Interviewer: The target is a Physalacriaceae protein related to nuclear receptor 2C2-associated protein: MPLAGPETCWTSQQGLPQFVQLAFPATTSPQTLSITFQGGFVGTECHLQVPDEAGKWTTAQTVYPEDVNRAQEFELDPAKFHEISALKIVMVASSDFFGRITIYNIELR

The starting nanobody, numbered sequentially rather than by an antibody scheme: EVQLVESGGGLVQAGGSLRLSCVASGIIIDKAYMAWYRQPPGNERDWVATIVGRKIVYADSVKGRFTVSRDNAKNTLYLQMNSLEPEDTATYYCWDILNDIWGQGTLVTVSS

The two are predicted to dock like this:
């Protein structure tokens, strides 16, 4: 599972899709997703997947980050992100021609 | 239930061509987020191409030689492979990205 912070980053290999999976020690109901990419290596279409009742990953929401360096915030649908145990971010498009993606930070609030 | 079945693999001489098929059931291929991957013997799966809607992105190693297409009437994804090289030897898989469903694969062997 990649970790990101101000002085570290996660960089994918070429190819799509790319994904990041977060598991929570207890269920949580996040209201906002904040992602910071490197401009030029932005996941421009992200499917936010959560486990359903059978444990199968299903897309709860899709977000479309801009090709910028700054942190970007996305409001999450409270009906879909209630008491989730995990989140998978499936990035199916990139601003990079070869599908590379660089993430500096991911936060859930 | 989503199912993907690849076919069309086989033995081919270097410089030759093959077309692989991925027949889908349980999804509409025209609306799916699909990819082709390959696994060379003894190696990890390598990305080949991704198709989403009308947009197709290819790995650098296959660009210009491989072409992805769809036949929506047959609910089938194709991979046309031209100018094949021994390094293209691998088991080829199609992948329904959002459902995380893989086919069983079809073996392509390129002899020198």
């Amino acid at each position: 599972m990649p970790l990101a912070g101000p002085e570290t980053c996660w960089t994918s290999q070429q190819g799509l899709p790319q994904f990041v999976q977060l598991a929570f020690p207890a269920t949580t109901s996040p209201q906002t997703l904040s992602i910071t990419f490197q401009g030029g290596f932005v996941g421009t279409e992200c499917h936010l997947q959560v486990p359903d009742e059978a444990g199968k990953w299903t897309t709860a929401q899709t977000v479309y980050p801009e090709d910028v360096n700054r942190a970007q915030e996305f409001e999450l649908d409270p009906a879909k992100f209630h008491e989730i145990s995990a989140l998978k971010i499936v990035m199916v498009a990139s601003s990079d021609f070869f599908g590379r993606i660089t993430i500096y930070n991911i936060e859930l609030r | 239930e989503v199912q993907l079945v690849e076919s069309g693999g086989g033995l081919v001489q270097a410089g030759g061509s093959l077309r692989l098929s991925c027949v889908a059931s349980g999804i509409i291929i025209d609306k799916a987020y699909m990819a082709w991957y390959r696994q060379p013997p003894g190696n990890e799966r390598d990305w080949v191409a991704t198709i989403v809607g009308r947009k197709i992105v290819y790995a650098d190693s296959v660009k210009g030689r491989f072409t992805v297409s769809r036949d929506n009437a047959k609910n089938t994804l194709y991979l046309q492979m031209n100018s094949l090289e021994p390094e293209d030897t691998a088991t080829y898989y199609c992948w329904d990205i959002l459902n995380d469903i893989w086919g069983q694969g079809t073996l392509v062997t390129v002899s020198s």

How does it sit?

Designer: The binder's Y33, in CDR1, lies against target E45, H47 and V92, and T50, in CDR2, against target L16. CDR3 covers target P17 and H47, while the framework reaches target Q14, G15, F97 and F98. These structures are modeled, and every binding outcome is a prediction, not a measurement.

Interviewer: The first trial has Y to I at position 33, V to T at 52, V to T at 57 and Y to W at 58. How would you classify it?

Designer: Affinity-enhancing, by prediction. I33 loses tyrosine's hydrogen bond to target E45 but still meets H47 and V92. T52 gains a hydrogen bond to the target's V92 backbone, T57 settles against target L16 and F98, and W58 stays peripheral. No mutation can be credited alone. This becomes the template, our running best.

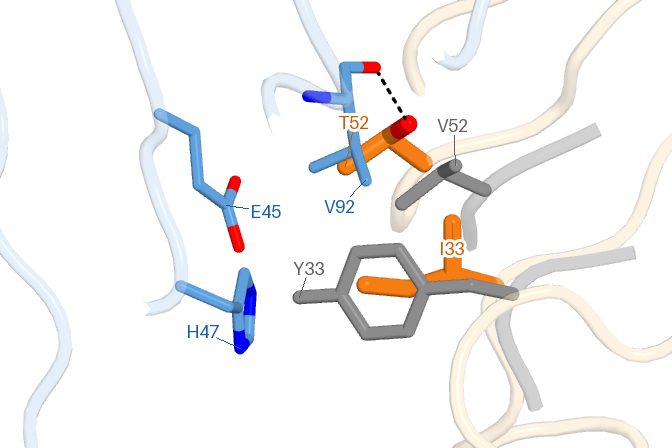
Y to I at 33 and V to T at 52 near target E45, H47 and V92, with old side chains gray, new ones orange and target residues blue. Throughout, dashed lines are the polar contacts of just the one model drawn; only those that persist from model to model count as bonds in the text.

Interviewer: How do T to D at 52, T to A at 57, L to T at 98 and N to D at 99 change affinity?

Designer: They probably lower it sharply. No reliable pose emerges, so I can only infer that shrinking T57 and L98 sacrifices packing on target L16 and H47.

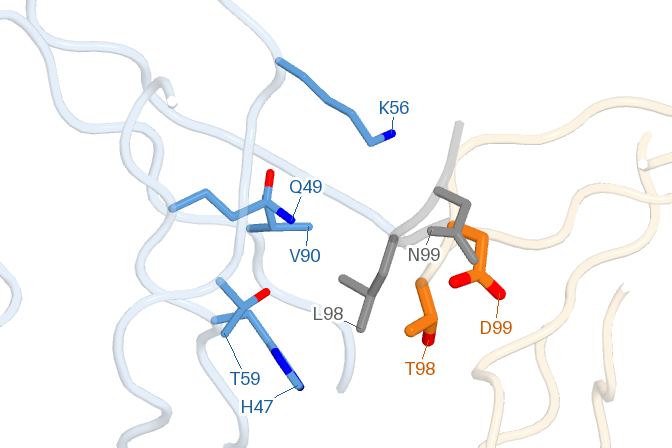
L to T at 98 and N to D at 99, overlaid on the template's pose near target H47, Q49 and K56.

Interviewer: Is A to G at position 59 a gain-of-affinity mutation?

Designer: No, predicted affinity is about unchanged. Alanine only grazes target Q14 and F98, so there seems little to lose, although the binder's T57 also leaves F98. The template stays.

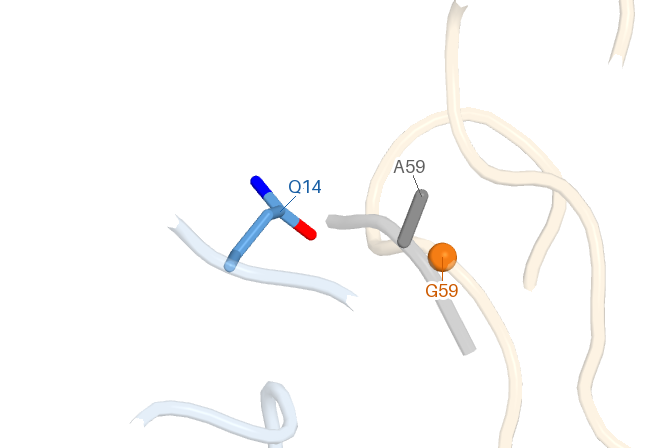
A to G at 59 near target Q14.

Interviewer: What happens with K to V at 55 and T to F at 57?

Designer: Binding probably improves. Position 55 gives up a hydrogen bond to the target's S94 backbone, but F57 spreads over target L16, A93 and S94, and T52 now rests on V92. The ring plausibly buries more nonpolar surface. Both mutations enter the template.

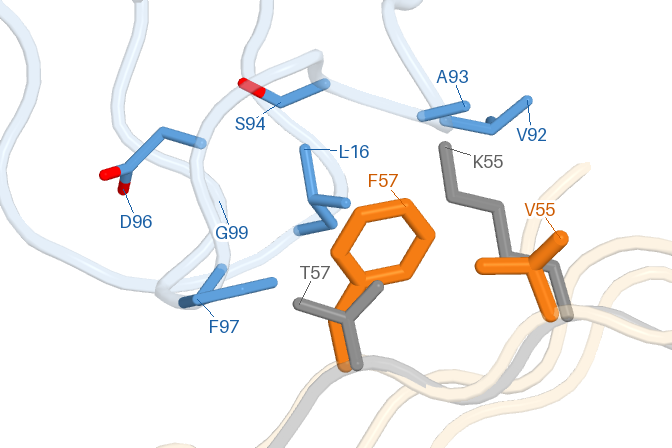
T to F at 57 and K to V at 55 near target L16, A93 and S94.

Interviewer: Tell me whether T to V at 50 with F to T at 57 improves affinity.

Designer: No, predicted affinity drops steeply, and the pose is uncertain. Valine lacks the hydroxyl for bonding to the target's L16 backbone, and threonine cannot match the ring's coverage. Either could matter.

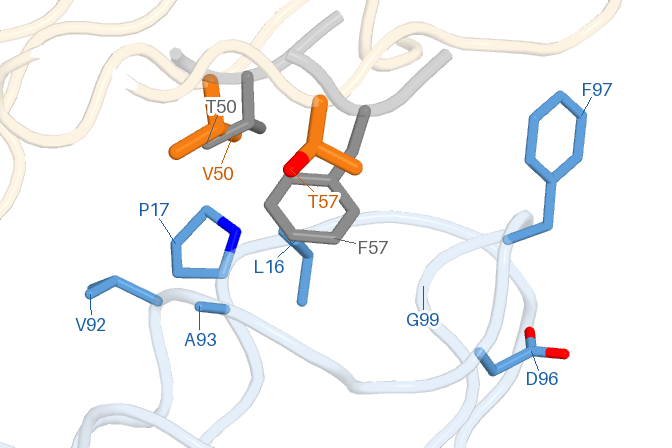
F to T at 57 and T to V at 50 near target L16, P17 and A93.

Interviewer: In what direction, if any, do I to D at 28 and F to T at 57 move binding?

Designer: Far downward in the prediction, with no dependable pose. I28 has no lasting target contact, so suspicion falls on the lost ring, though aspartate might disturb CDR1.

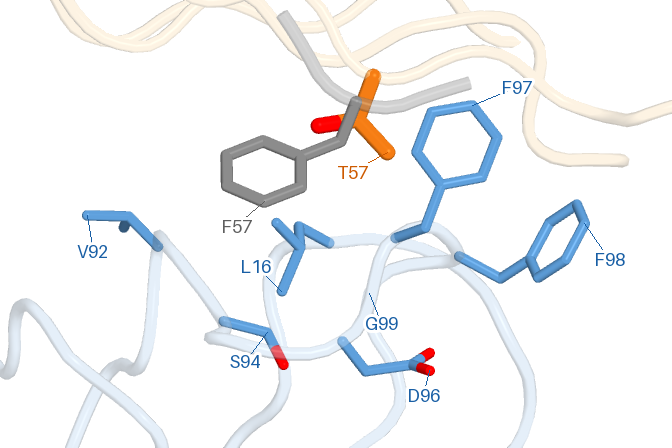
F to T at 57 near target L16, V92 and S94.

Interviewer: Classify F to M at 57 with L to Q at 98.

Designer: Strongly affinity-reducing, as modeled, with placement unresolved. Flexible methionine may replace a flat ring poorly, and polar glutamine may not suit leucine's spot on target H47.

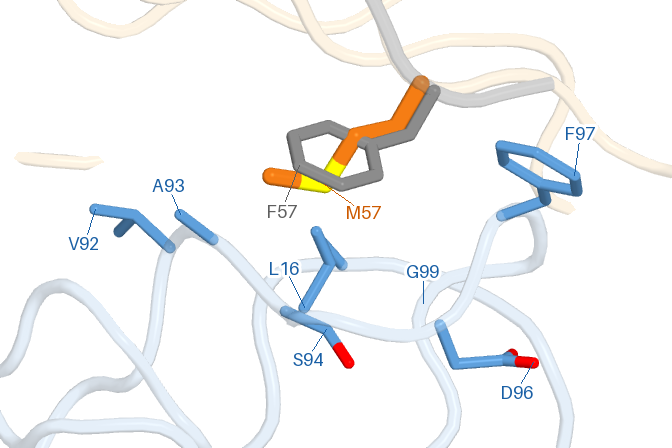
F to M at 57, overlaid on the template's pose near target L16, A93 and S94.

Interviewer: How does affinity respond to A to Y at 35, T to V at 50, T to G at 52 and F to L at 57?

Designer: It probably falls a long way, and no pose is convincing. Tyrosine may crowd target L16, which alanine just brushes, while glycine removes the side chain meeting target V92. The causes can't be separated.

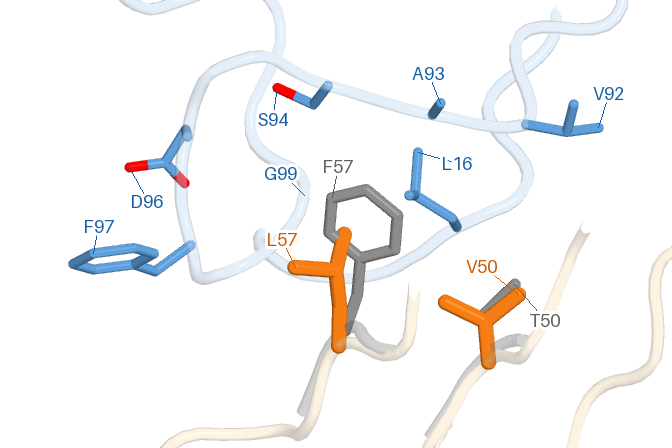
F to L at 57 and T to V at 50, overlaid on the template's pose near target L16, V92 and A93.

Interviewer: Is F to L at 57 with L to T at 98 a gain?

Designer: No, a large loss is predicted, again without a trustworthy pose. Both mutations shrink side chains, over target L16 and H47 respectively. Staying hydrophobic at 57 is apparently not enough in this pairing.

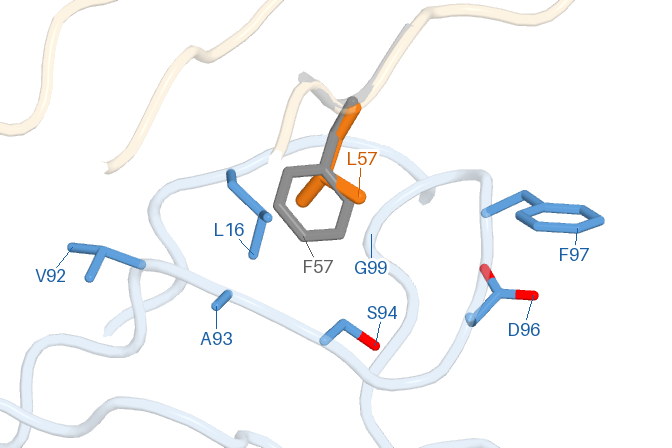
F to L at 57, overlaid on the template's pose near target L16, A93 and S94.

Interviewer: What happens with T to V at 50 and V to K at 55?

Designer: Binding probably improves. V50 keeps its packing on target L16 without threonine's hydrogen bond, and the binder's Y37 takes over from W47 in bonding to that backbone. T52 switches its hydrogen bond from target V92 to E45, while K55 makes no stable contact. Valine at 50 is thus acceptable here, with F57 present. This is the new template.

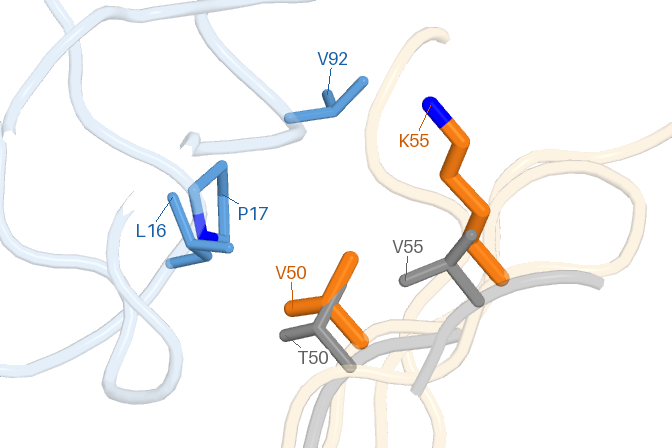
T to V at 50 and V to K at 55, with target L16, P17 and V92.

Interviewer: Does T to V at position 52 improve affinity?

Designer: No, predicted affinity drops. Valine has a similar shape and still meets target V92, but cannot hydrogen-bond to E45. A hydroxyl seems to suit this partly polar spot.

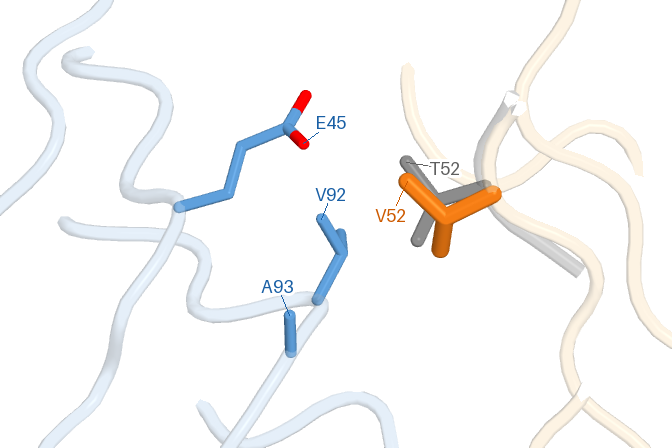
T to V at 52 near target E45, V92 and A93.

Interviewer: Which way do I to S at 33 and V to Q at 50 move binding?

Designer: Steeply downward, by prediction, with no settled pose. Both put polar groups where nonpolar ones cover the target, at H47 and V92 and at L16, which probably weakens the packing.

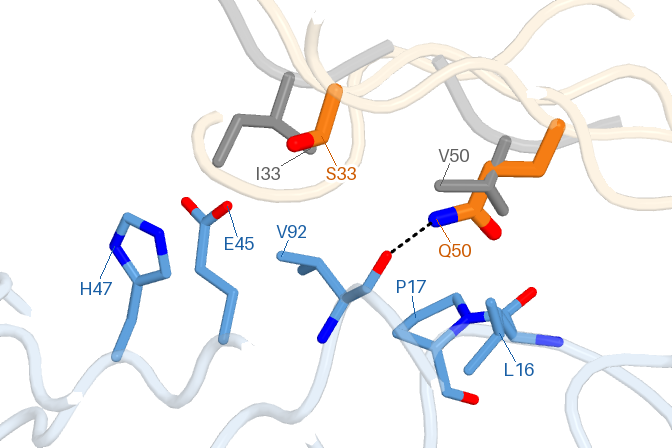
V to Q at 50 and I to S at 33 near target L16, H47 and V92.

Interviewer: How would you classify G to R at position 53?

Designer: Affinity-enhancing in the model, and it joins the template. The contacts don't explain it, since neither residue touches the target consistently. T52 even loses its hydrogen bond to target E45, so that bond appears dispensable.

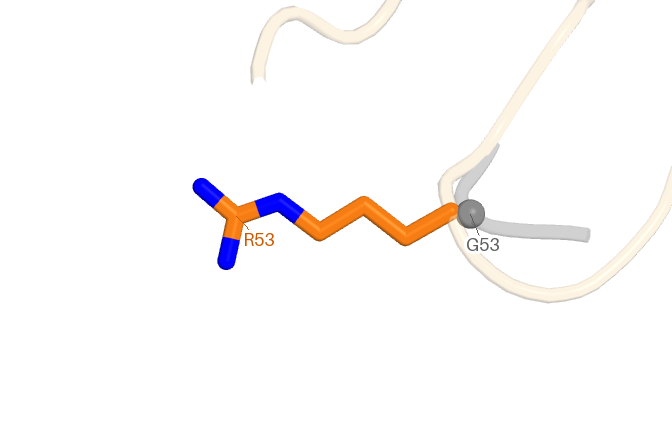
G to R at 53, with no target residue close enough to draw.

Interviewer: How do T to I at 52 and W to Q at 95 change affinity?

Designer: They probably lower it greatly, and the pose is in doubt. Glutamine removes the broad ring lying on target P17 and F19, and isoleucine may be too bulky beside target V92.

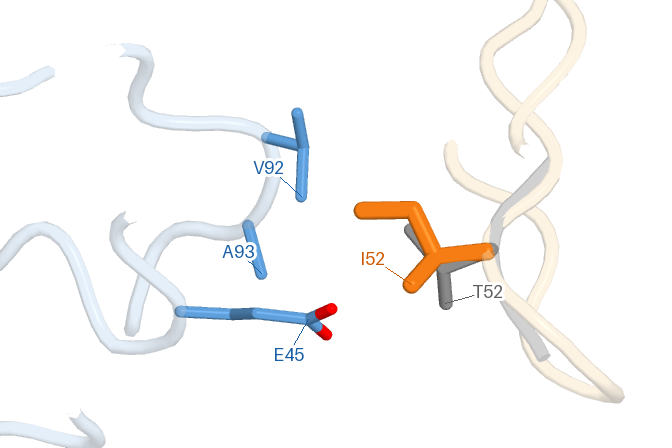
T to I at 52, overlaid on the template's pose near target E45, V92 and A93.

Interviewer: Is V to R at 50 with L to R at 98 a gain?

Designer: No, predicted affinity plunges, with no credible pose. V50 sits on target L16, and L98 on target H47 and V90. Burying long, charged side chains there is likely costly.

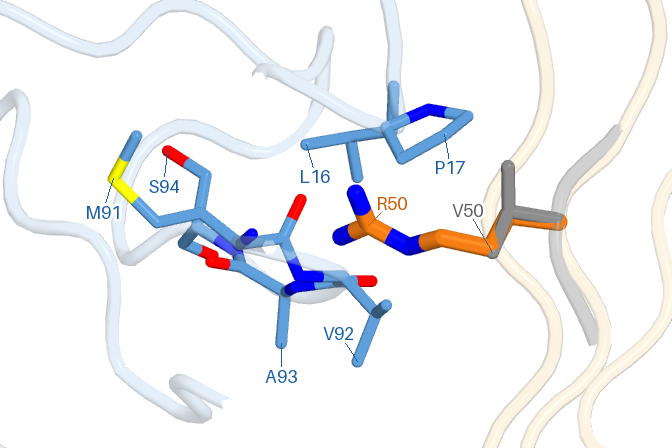
V to R at 50, overlaid on the template's pose near target L16, P17 and V92.

Interviewer: What happens with I to V at 33, T to D at 52, F to W at 57 and I to V at 97?

Designer: Binding probably deteriorates badly. V33 no longer reaches target H47, and D52 puts a negative charge near target E45, suggesting repulsion. W57 still covers target L16 and A93, adding S94, and V97 keeps P17, so those look less suspect.

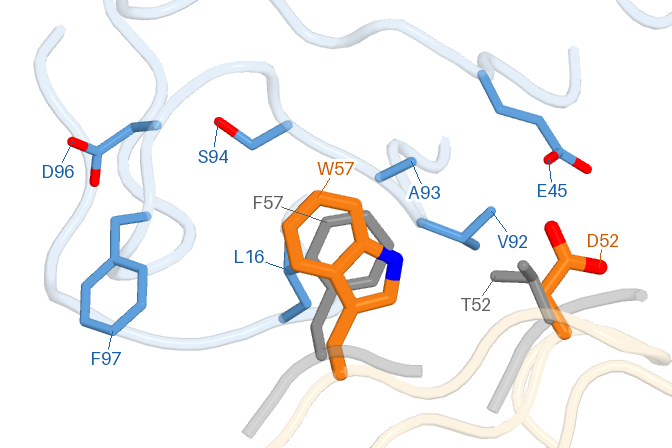
F to W at 57 and T to D at 52 near target L16, E45 and A93.

Interviewer: Does T to S at position 52 improve affinity?

Designer: No, it is expected to drop. Serine keeps the hydroxyl but only skims target E45 and V92. Taken with the valine result, this suggests that threonine's methyl and hydroxyl both help.

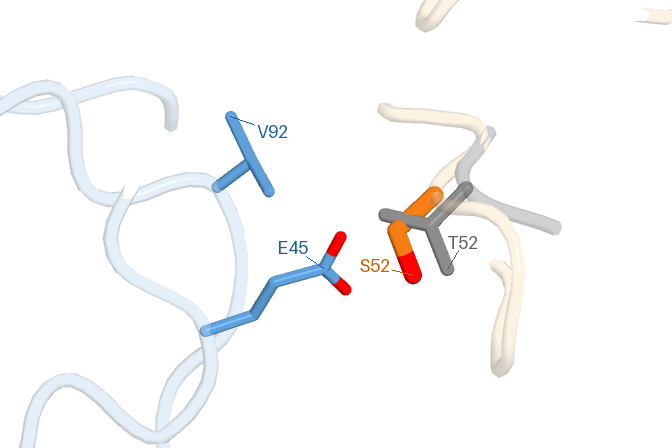
T to S at 52 near target E45 and V92.

Interviewer: In what direction do V to W at 50, R to F at 54, W to V at 58 and L to T at 98 move binding?

Designer: Far downward in the prediction, and the placement is unreliable. Tryptophan may overfill the space at target L16, and threonine may fall short of target H47 and V90. R54 and W58 have only glancing contacts to lose.

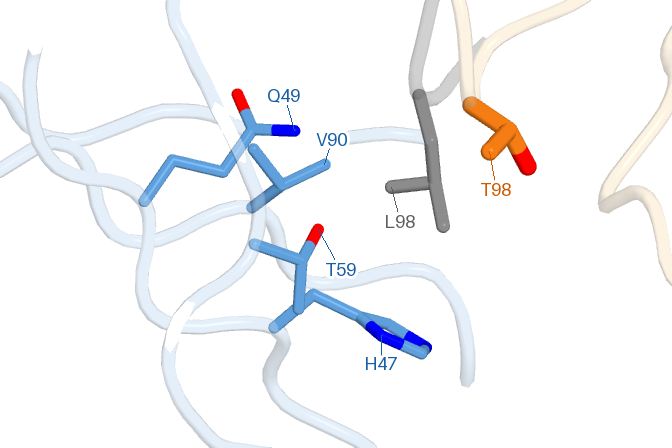
L to T at 98, overlaid on the template's pose near target H47, Q49 and V90.

Interviewer: Which design comes out best?

Designer: The template that gains R53. It has a confidently modeled interface and far better predicted binding than the start, from which it differs by I33, V50, T52, R53, F57 and W58.

Its sequence: EVQLVESGGGLVQAGGSLRLSCVASGIIIDKAIMAWYRQPPGNERDWVAVITRRKIFWADSVKGRFTVSRDNAKNTLYLQMNSLEPEDTATYYCWDILNDIWGQGTLVTVSS

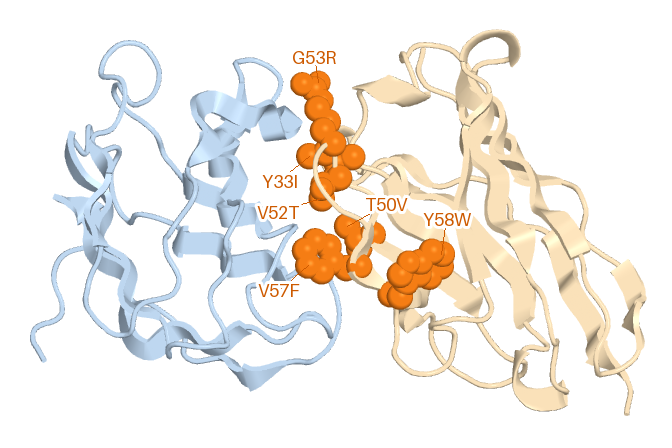
The final complex, with the target pale blue, the binder pale orange and side chains that differ from the start as orange spheres.

Interviewer: What does this target want from a binder?

Designer: The predictions favor mostly nonpolar coverage. Around target L16, that means compact V50 and aromatic F57, with Y37 bonding to the backbone. Target P17 takes W95 and I97, and the H47, V90 and V92 surface takes aliphatic I33 and L98, whose backbone bonds to Q49. The framework's W47, D60 and K63 cover target F97 and F98. Threonine beats valine and serine at 52, and arginine is favored at 53 for unclear reasons.

The predictions argue against an acid near target E45, smaller residues at 57 or 98, and large polar or bulky ones at 50, though those warnings all come from combined mutations.